The target was a thioredoxin from Planctomycetaceae, a member of a family of small proteins that exchange disulfide bonds. The site lay around its active-site motif and neighbouring loops, and the binder was an antibody Fv with a heavy and a light chain.

Target sequence: MSTSTQSAVLTLEDATFDVQVRQSKQPVLVDVWATWCPPCRILGPTIDALAEDFAGRAVIGKLDADQAPQTVSALGVSALPTVLIFQDGEVVKRLVGVHSKEAYTAVLDQLLD

Starting design: VH: QVQLKQSDAELVKPGASVKISCKASGYTSPISYVHWVKQKPEQGLDWIGYIYPETGETKYNEKFKDKVTLTADKSSSTASMHLNSLTSEDSAVYFCKRHEGRLLYWGQGTTLTVSS VL: DILMTQSHKFMSTSVGDRVSITCKASQDVRNYLAWYQQKPGRSPKVLIYSATKRHTGVPDRFTGSGSGTDFTLTISNVQSEDLTDYFCQQDWLPPETFGVGTKLELK

Predicted starting complex, target first:
Amino acid sequence: MSTSTQSAVLTLEDATFDVQVRQSKQPVLVDVWATWCPPCRILGPTIDALAEDFAGRAVIGKLDADQAPQTVSALGVSALPTVLIFQDGEVVKRLVGVHSKEAYTAVLDQLLD
Amino acid sequence: QVQLKQSDAELVKPGASVKISCKASGYTSPISYVHWVKQKPEQGLDWIGYIYPETGETKYNEKFKDKVTLTADKSSSTASMHLNSLTSEDSAVYFCKRHEGRLLYWGQGTTLTVSS
Amino acid sequence: DILMTQSHKFMSTSVGDRVSITCKASQDVRNYLAWYQQKPGRSPKVLIYSATKRHTGVPDRFTGSGSGTDFTLTISNVQSEDLTDYFCQQDWLPPETFGVGTKLELK
């Protein structure tokens, strides 16, 4: 069945995290956020742009800390926002706080070489 | 029960400095951002800024960045707002506010009176 | 800065009525909109968060609706204790900003 989505950003949940992130054959960037986190909203446009730029080459997802507490705890995330970048099921980069689009792009580009 | 307890009302002279505290209790979720708000009678509410106690990150409304310094002490669950060089324009009720999960809670307010 | 406009500073009503208070944001704030009630000398009480969700213990006669730029707080079956001040707030982007308020008065 074909599905049409309005956003290239994947919504991640406790139940599907392992399949969508740890078993992914592509690099995965995970934005761990919450509605009460003001800098997370500033980061939002950057995450959207990355999802467009890397469509088909990397998975860009968001993990709501209030909706996915088991996964957030398992990832050891204690401050928001935190961006985690996975390759082959393992975290290869952890970026706490807001970083530039160029910073995230550089990590993803390196992993795609 | 979630509670934000603010320090007592202050009466101070112009030119002085003051520290207003906000102590959290009853929270079970991860530490969230502590925001500060100023309310003058008949003038509405102004957002002052926030501090994220986990990292010490702050953000200030430009209107207040030279007036206010925000600090936090995770071990005592207390956030503080330092106001410097007080004038009569600083007389107001000051509130802290903070989330528990998705629910937002406000402190009871601290009245600051700057009087010559 | 995102301007929050409440078009009516005062609204008259009677106990038992249905009243709607509006709030308009100068730009899209998604659902990052809260509604408050404030009685004289008290701290603001959060009625609605995320534009539509009632805070703990808020009676279901209070309903929030809208998204983006246009938001409404509806009070059905107005009670005498509801005759006080109401204001909206966006927390989408700093600085957070508040409407100037609407005072609900007895007709």

Residues are numbered sequentially along each chain, not by an antibody scheme. Binder residues are marked heavy or light, and all others belong to the target. The site included a loop bearing Thr35, Trp36 and Cys37, the helix that follows with Pro38, Pro39 and Arg41, and separate loops bearing Asp66 and Val77 to Leu80. All structures and effects described here were predicted by a structural model and remain unverified by experiment.

## Mutant 1

With heavy Ile31→Pro and light Pro94→Val, the design ranked better than the start. Heavy position 31, in CDR-H1, had no steady contact before or after. In CDR-L3, light Val94 brushed Pro38, which the proline had not steadily reached. This small nonpolar contact or a stiffer CDR-H1 may have helped. Both mutations were kept in the running best.

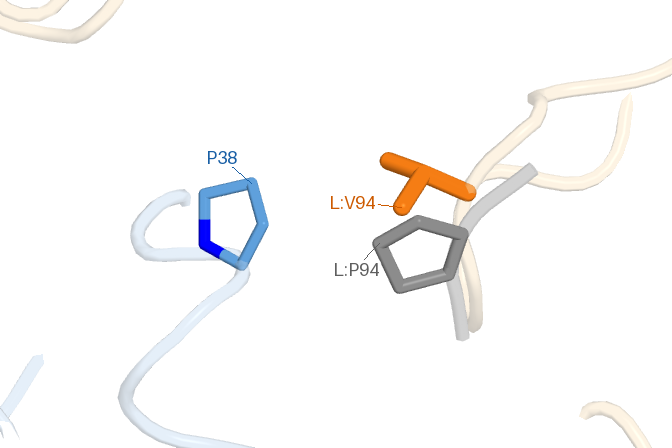
Light Pro94→Val beside Pro38, with the old side chain gray, the new one orange and the target blue. Dashes in these pictures mark polar contacts in a single prediction; the discussion ignores those that don't recur across predictions.

## Mutant 2

Heavy Gly101→Tyr with light Tyr32→Glu ranked far worse, and the model could not place the binder reliably. Heavy Gly101, in CDR-H3, had grazed Trp36 and Asp66, while light Tyr32, in CDR-L1, had rested against Thr35 and Arg41. Glutamate could in principle pair with arginine, but it offers no ring for packing. That loss, or a rigid ring replacing glycine, could have been responsible.

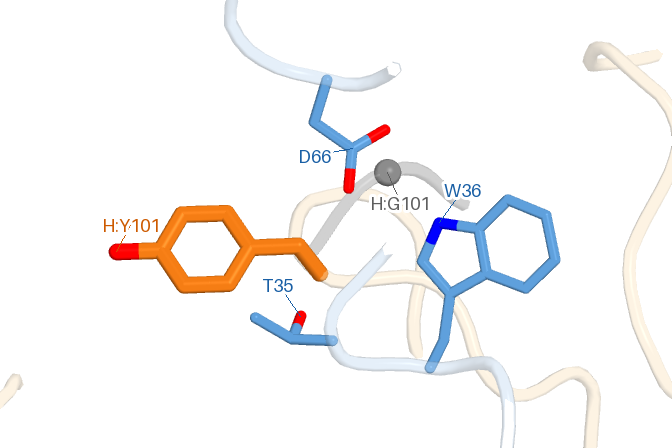
Heavy Gly101→Tyr near Thr35, Trp36 and Asp66, overlaid on the earlier pose.

## Mutant 3

Heavy Pro30→Thr, Tyr33→Phe and Gly101→Arg together made the design more likely to bind, by the model. The faint contact at heavy position 30 moved from Ser78 to Trp36. Heavy Phe33 gave up the tyrosine's hydrogen bond to the Leu80 backbone but still covered Trp36, Cys37, Pro38 and Pro39, a nonpolar patch suited to an aromatic ring.

Heavy Arg101 hydrogen-bonded to Trp36 through its own backbone, and also lay against Asp66 and bonded to that residue's backbone. A long, positive side chain plausibly suited this acidic spot, though its contribution was not isolated. All three mutations entered the running best.

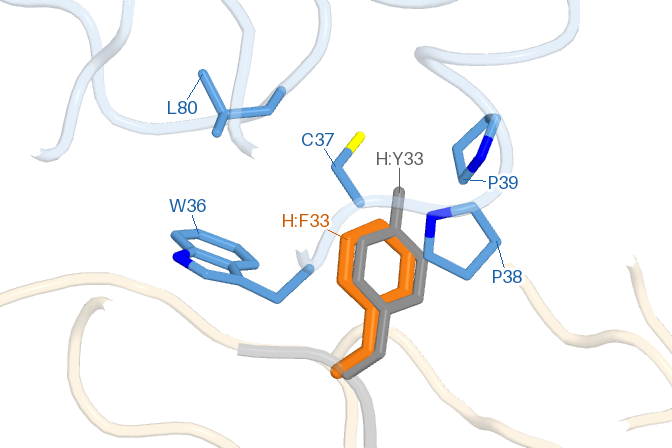
Heavy Tyr33→Phe with Trp36, Cys37, Pro38, Pro39 and Leu80.

## Mutant 4

The combination of heavy Phe33→Ile, Glu54→Lys and Thr55→Phe was predicted to be very harmful and gave no dependable pose. Isoleucine lacked the flat face that had covered Trp36 to Pro39. In CDR-H2, lysine reversed the charge of heavy Glu54, which had hydrogen-bonded to Ser78 and touched Ala79, and phenylalanine added bulk where heavy Thr55 had only skimmed Ala79. Any of these could have mattered.

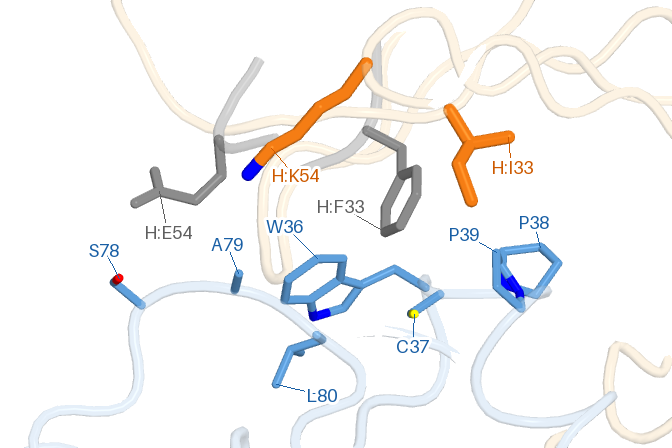
Heavy Phe33→Ile and Glu54→Lys with Trp36 to Pro39 and Ser78 to Leu80.

## Mutant 5

Heavy Tyr50→Pro and Tyr52→Gln left the design much less likely to bind, by the model, with its placement uncertain. Heavy Tyr50 had leaned on Pro38, and heavy Tyr52 had lain along Ala79 and Leu80, hydrogen-bonding to the Leu80 backbone. Both CDR-H2 rings went at once, and proline may also have distorted the strand leading into the loop.

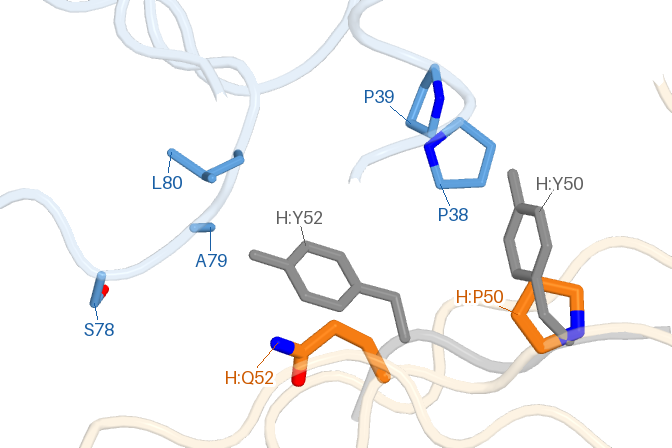
Heavy Tyr50→Pro and Tyr52→Gln near Pro38, Pro39 and Ser78 to Leu80, overlaid on the earlier pose.

## Mutant 6

Pairing heavy Tyr52→Phe with heavy Arg101→Asn ranked far worse, and no trustworthy complex emerged. Phenylalanine kept the ring but had no hydroxyl to offer the Leu80 backbone, while the shorter, neutral asparagine may not have reached Asp66. Losing polar contacts on separate target loops was a plausible cause.

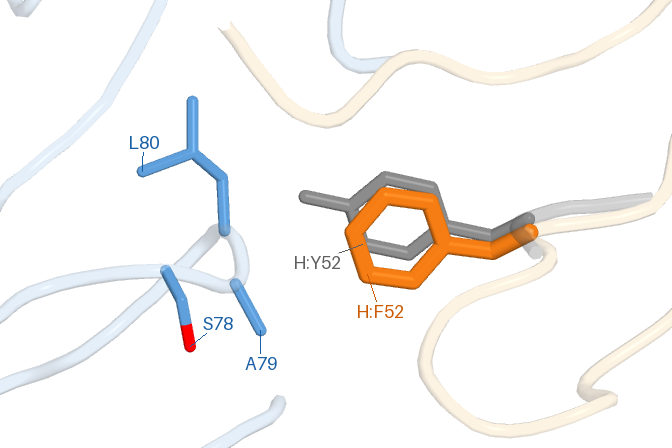
Heavy Tyr52→Phe near Ser78, Ala79 and Leu80, overlaid on the earlier pose.

## Mutant 7

Heavy Thr30→Asp, Pro31→Ser and Phe33→Leu were together predicted to be severely harmful, leaving the pose unresolved. Heavy Thr30 and Pro31 had only brushed the target, whereas heavy Phe33 had spanned Trp36 to Pro39. Leucine, though hydrophobic, may have been a poor substitute for that ring. The added charge and a looser CDR-H1 were also possible causes.

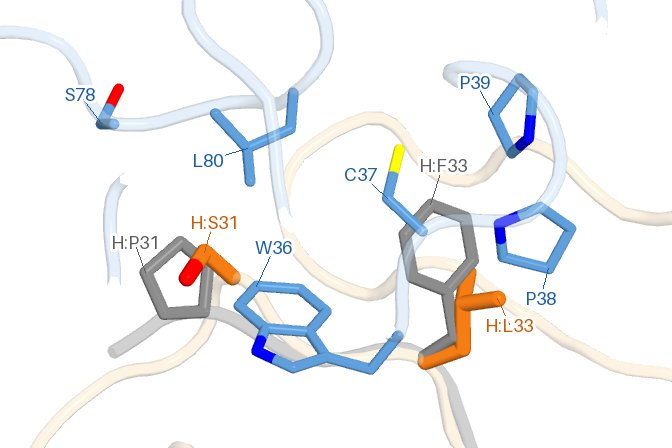
Heavy Phe33→Leu and Pro31→Ser near Trp36 to Pro39, Ser78 and Leu80, overlaid on the earlier pose.

## Mutant 8

On its own, heavy Ser32→Ile ranked far worse. Isoleucine actually sat more closely against Trp36 than serine had, while heavy Arg101 lost its packing against Asp66. These changes did not readily explain so large a drop, although a bulky, branched residue might have strained CDR-H1. Closer contact did not guarantee a better design.

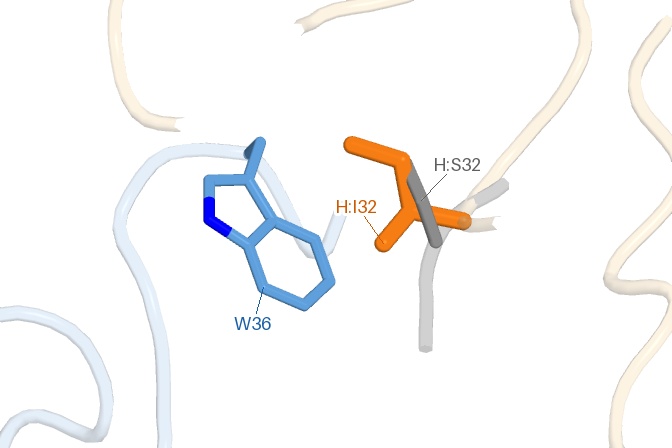
Heavy Ser32→Ile beside Trp36.

## Mutant 9

With heavy Ser32→Glu, light Asp91→Glu and light Trp92→Leu, binding became far less likely, by the model, and no reliable pose was found. Both light residues had hydrogen-bonded to Arg41 through their backbones, and the tryptophan had also lain against it. New side chains could have shifted that CDR-L3 backbone and weakened the packing. Heavy position 32, beside Trp36, had also grown larger again.

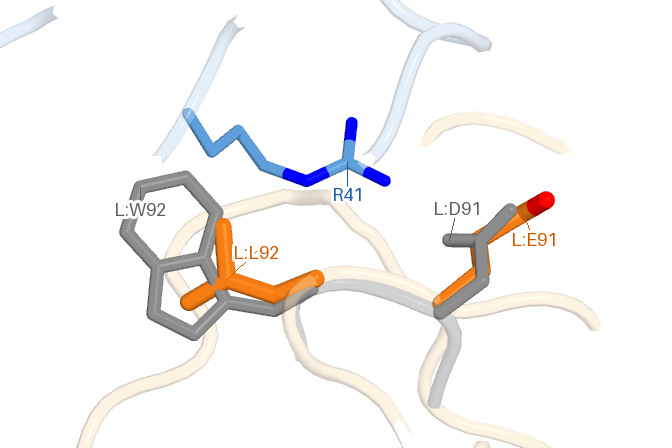
Light Trp92→Leu and Asp91→Glu near Arg41, overlaid on the earlier pose.

## Mutant 10

Heavy Pro31→Val was predicted to be harmless, ranking about level with the running best. Valine grazed Trp36 and Ser78 just as proline had, suggesting that another small nonpolar residue could serve here. With no gain, proline stayed.

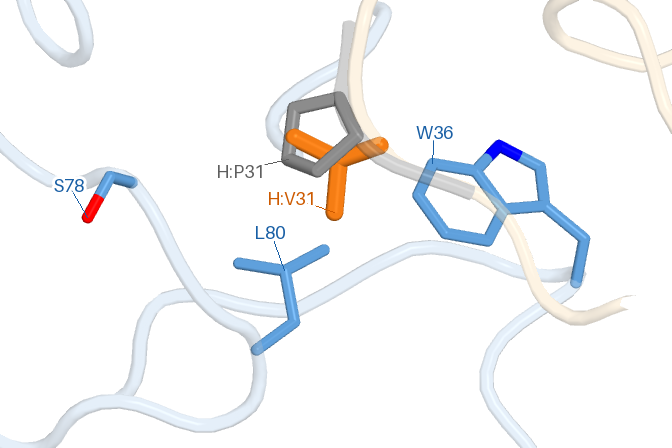
Heavy Pro31→Val with Trp36, Ser78 and Leu80.

## Mutant 11

A mutant carrying heavy Thr30→Trp, Tyr52→Val and Glu57→Val ranked worse. The tryptophan only skimmed Val77, and neither valine held a steady contact, so the hydrogen bond to Leu80 and a faint touch on Pro39 disappeared. Heavy Glu54 also lost its bond to Ser78 and its contact with Ala79. Heavy Pro31 settled against Ser78 to Leu80, but this apparently did not make up for the CDR-H2 losses.

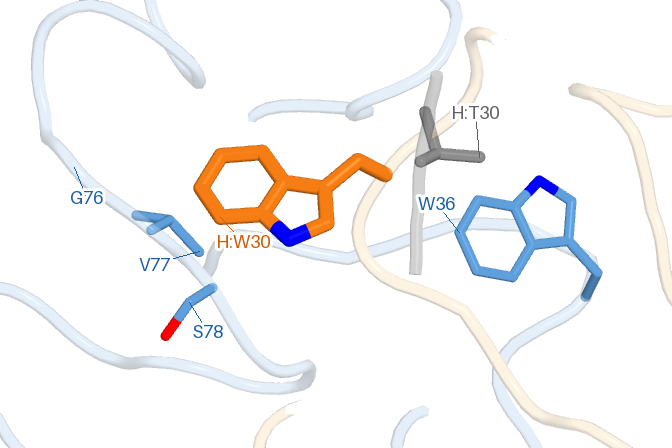
Heavy Thr30→Trp with Trp36, Gly76, Val77 and Ser78.

## Mutant 12

The single mutation heavy His99→Val was predicted to be highly harmful, and the binder could no longer be placed with confidence. This CDR-H3 histidine had rested against Trp36. Its flat, polar ring probably fitted the indole, or supported the loop, in a way that a short, branched side chain could not.

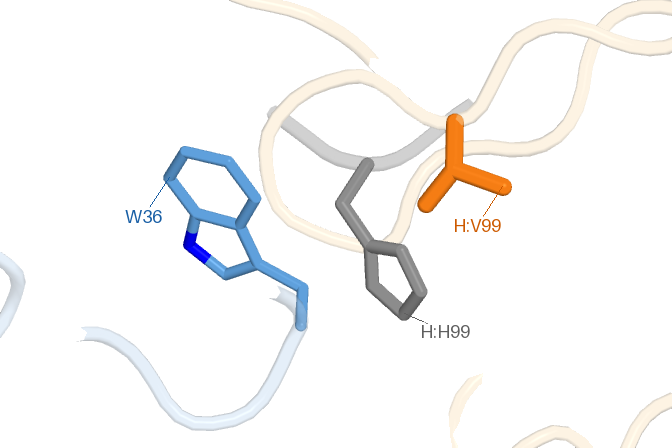
Heavy His99→Val beside Trp36.

## Mutant 13

Heavy Tyr52→Gln alone ranked better and became the running best. Glutamine preserved the contact with Ala79 and the hydrogen bond to the Leu80 backbone, but no longer packed against Leu80. Heavy Pro31 now lay against Ser78, Ala79 and Leu80, while heavy Arg101 lost its packing against Asp66.

The slimmer side chain may have let CDR-H1 approach while preserving the polar link. The result also pointed to heavy Tyr50→Pro as the damaging change in mutant 5.

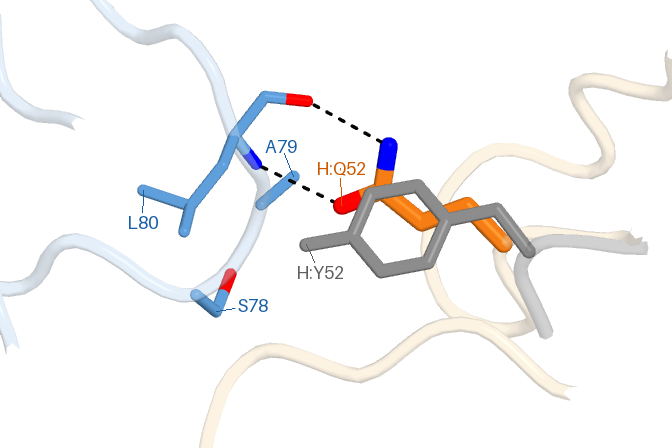
Heavy Tyr52→Gln with Ser78, Ala79 and Leu80.

## Mutant 14

Light Tyr32→Phe made no appreciable difference to the ranking. The ring still rested against Thr35 and Arg41, so the hydroxyl seemed dispensable. Heavy Arg101 regained its packing against Asp66 without evident benefit, and the running best retained tyrosine.

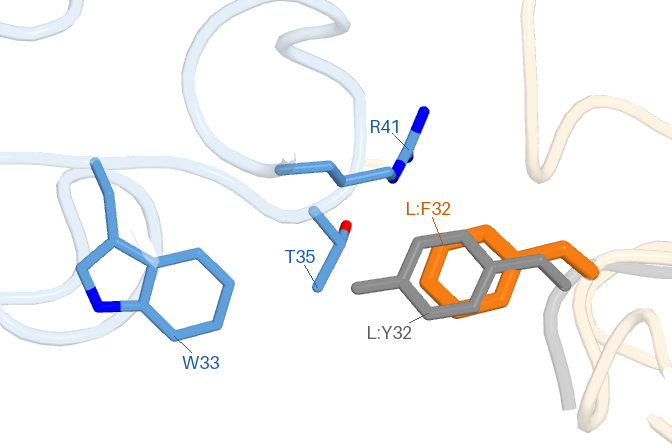
Light Tyr32→Phe with Trp33, Thr35 and Arg41.

## Mutant 15

Heavy Phe33→Pro with light Val94→Ala was much less likely to bind, by the model, and yielded no convincing pose. In the running best, heavy Phe33 reached Leu80 as well as Trp36 to Pro39, and light Val94 sat against Pro38. Both mutations removed nonpolar surface around Pro38, which probably left this patch poorly covered.

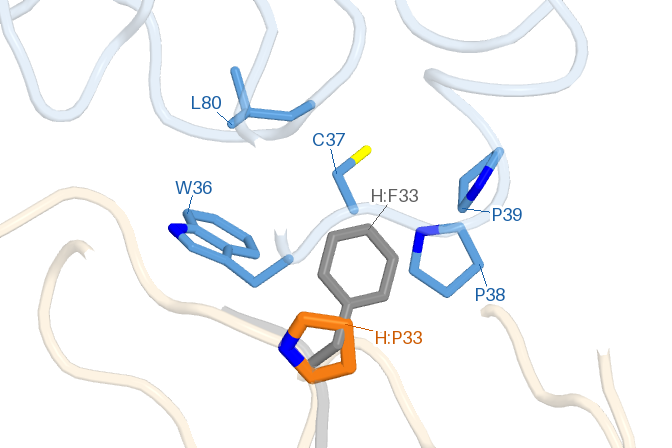
Heavy Phe33→Pro with Trp36 to Pro39 and Leu80.

## Mutant 16

Together, heavy Glu57→Thr and light Tyr32→Leu were predicted to be harmful. Threonine lost the glutamate's faint contacts with Pro39 and Leu80, leucine only brushed Thr35 and Arg41, and heavy Phe33 no longer packed against Leu80. Since phenylalanine had been tolerated at light position 32, an aromatic face may have mattered there, although the heavy mutation could have shared the blame.

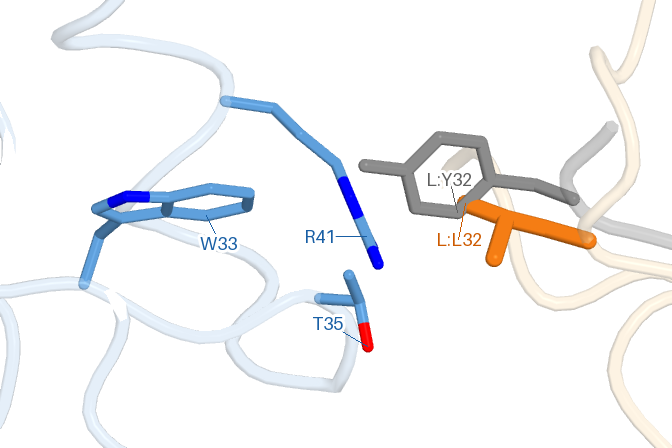
Light Tyr32→Leu with Trp33, Thr35 and Arg41.

## Mutant 17

Heavy Gln52→Val plus light Trp92→Tyr ranked far worse. Valine, short and unable to hydrogen-bond through its side chain, again lost hold of Ala79 and Leu80. Light Tyr92 still lay against Arg41 but lacked the backbone hydrogen bond. Heavy Phe33 also drew away from Leu80, and heavy Glu54 from Ser78, so both sides of the interface appeared to loosen.

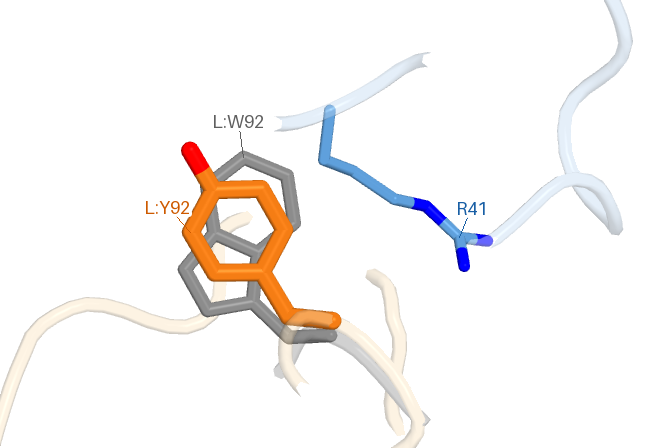
Light Trp92→Tyr beside Arg41.

## Mutant 18

Heavy His35→Lys and Glu57→Phe sharply reduced the likelihood of binding, by the model. Lysine grazed Trp36 as well as Pro38, which the histidine had lightly touched. Phenylalanine found no steady contact, and heavy Phe33 lost its packing against Leu80. These modest changes did not fully explain the drop, though a charge beside the nonpolar patch may have been costly.

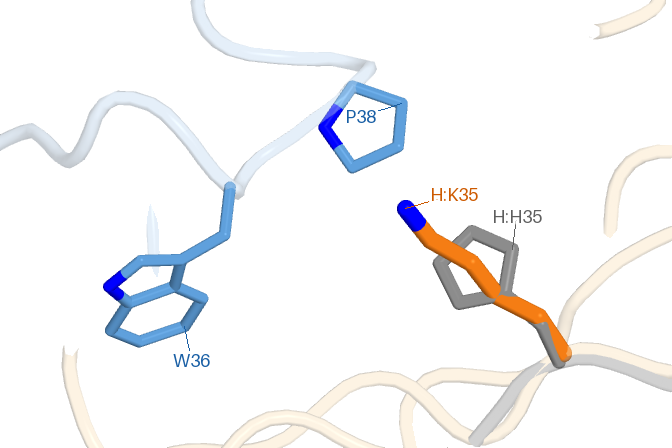
Heavy His35→Lys with Trp36 and Pro38.

## The overall best and its lessons

Mutant 13 was the overall best, ranking far better than the start with a confidently predicted interface. It carried heavy Pro30→Thr, Ile31→Pro, Tyr33→Phe, Tyr52→Gln and Gly101→Arg, together with light Pro94→Val.

Final design: VH: QVQLKQSDAELVKPGASVKISCKASGYTSTPSFVHWVKQKPEQGLDWIGYIQPETGETKYNEKFKDKVTLTADKSSSTASMHLNSLTSEDSAVYFCKRHERRLLYWGQGTTLTVSS VL: DILMTQSHKFMSTSVGDRVSITCKASQDVRNYLAWYQQKPGRSPKVLIYSATKRHTGVPDRFTGSGSGTDFTLTISNVQSEDLTDYFCQQDWLVPETFGVGTKLELK

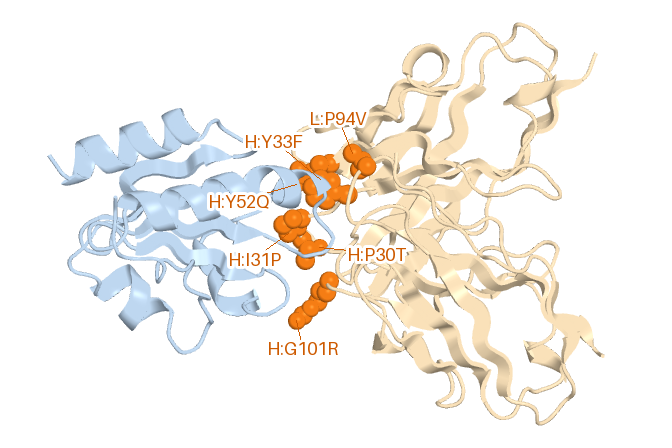
The final complex, with the target pale blue, the binder pale orange and side chains that differ from the start as orange spheres.

The predictions favored covering the nonpolar patch from Trp36 to Pro39 with rings at heavy Phe33, Tyr50 and His99, joined by light Val94. Along Ser78 to Leu80, they favored a side chain at heavy position 52 able to hydrogen-bond to the target backbone, with glutamine ahead of tyrosine, flanked by heavy Glu54 and a small nonpolar residue at heavy position 31. Heavy Arg101 and Arg102 met Asp66. Arg41 was held by an aromatic ring at light position 32 and by the backbones of light Asp91 and Trp92, with the tryptophan also packing against it.

The clearest things to avoid, by the model, were isoleucine at heavy position 32, valine at heavy position 99 and proline at heavy position 50. On less direct evidence, from mutants with several changes, the predictions also argued against losing the ring at heavy position 33 or light position 32, removing the hydrogen bond at heavy position 52, and replacing heavy His35, Glu57 or Arg101, or light Trp92.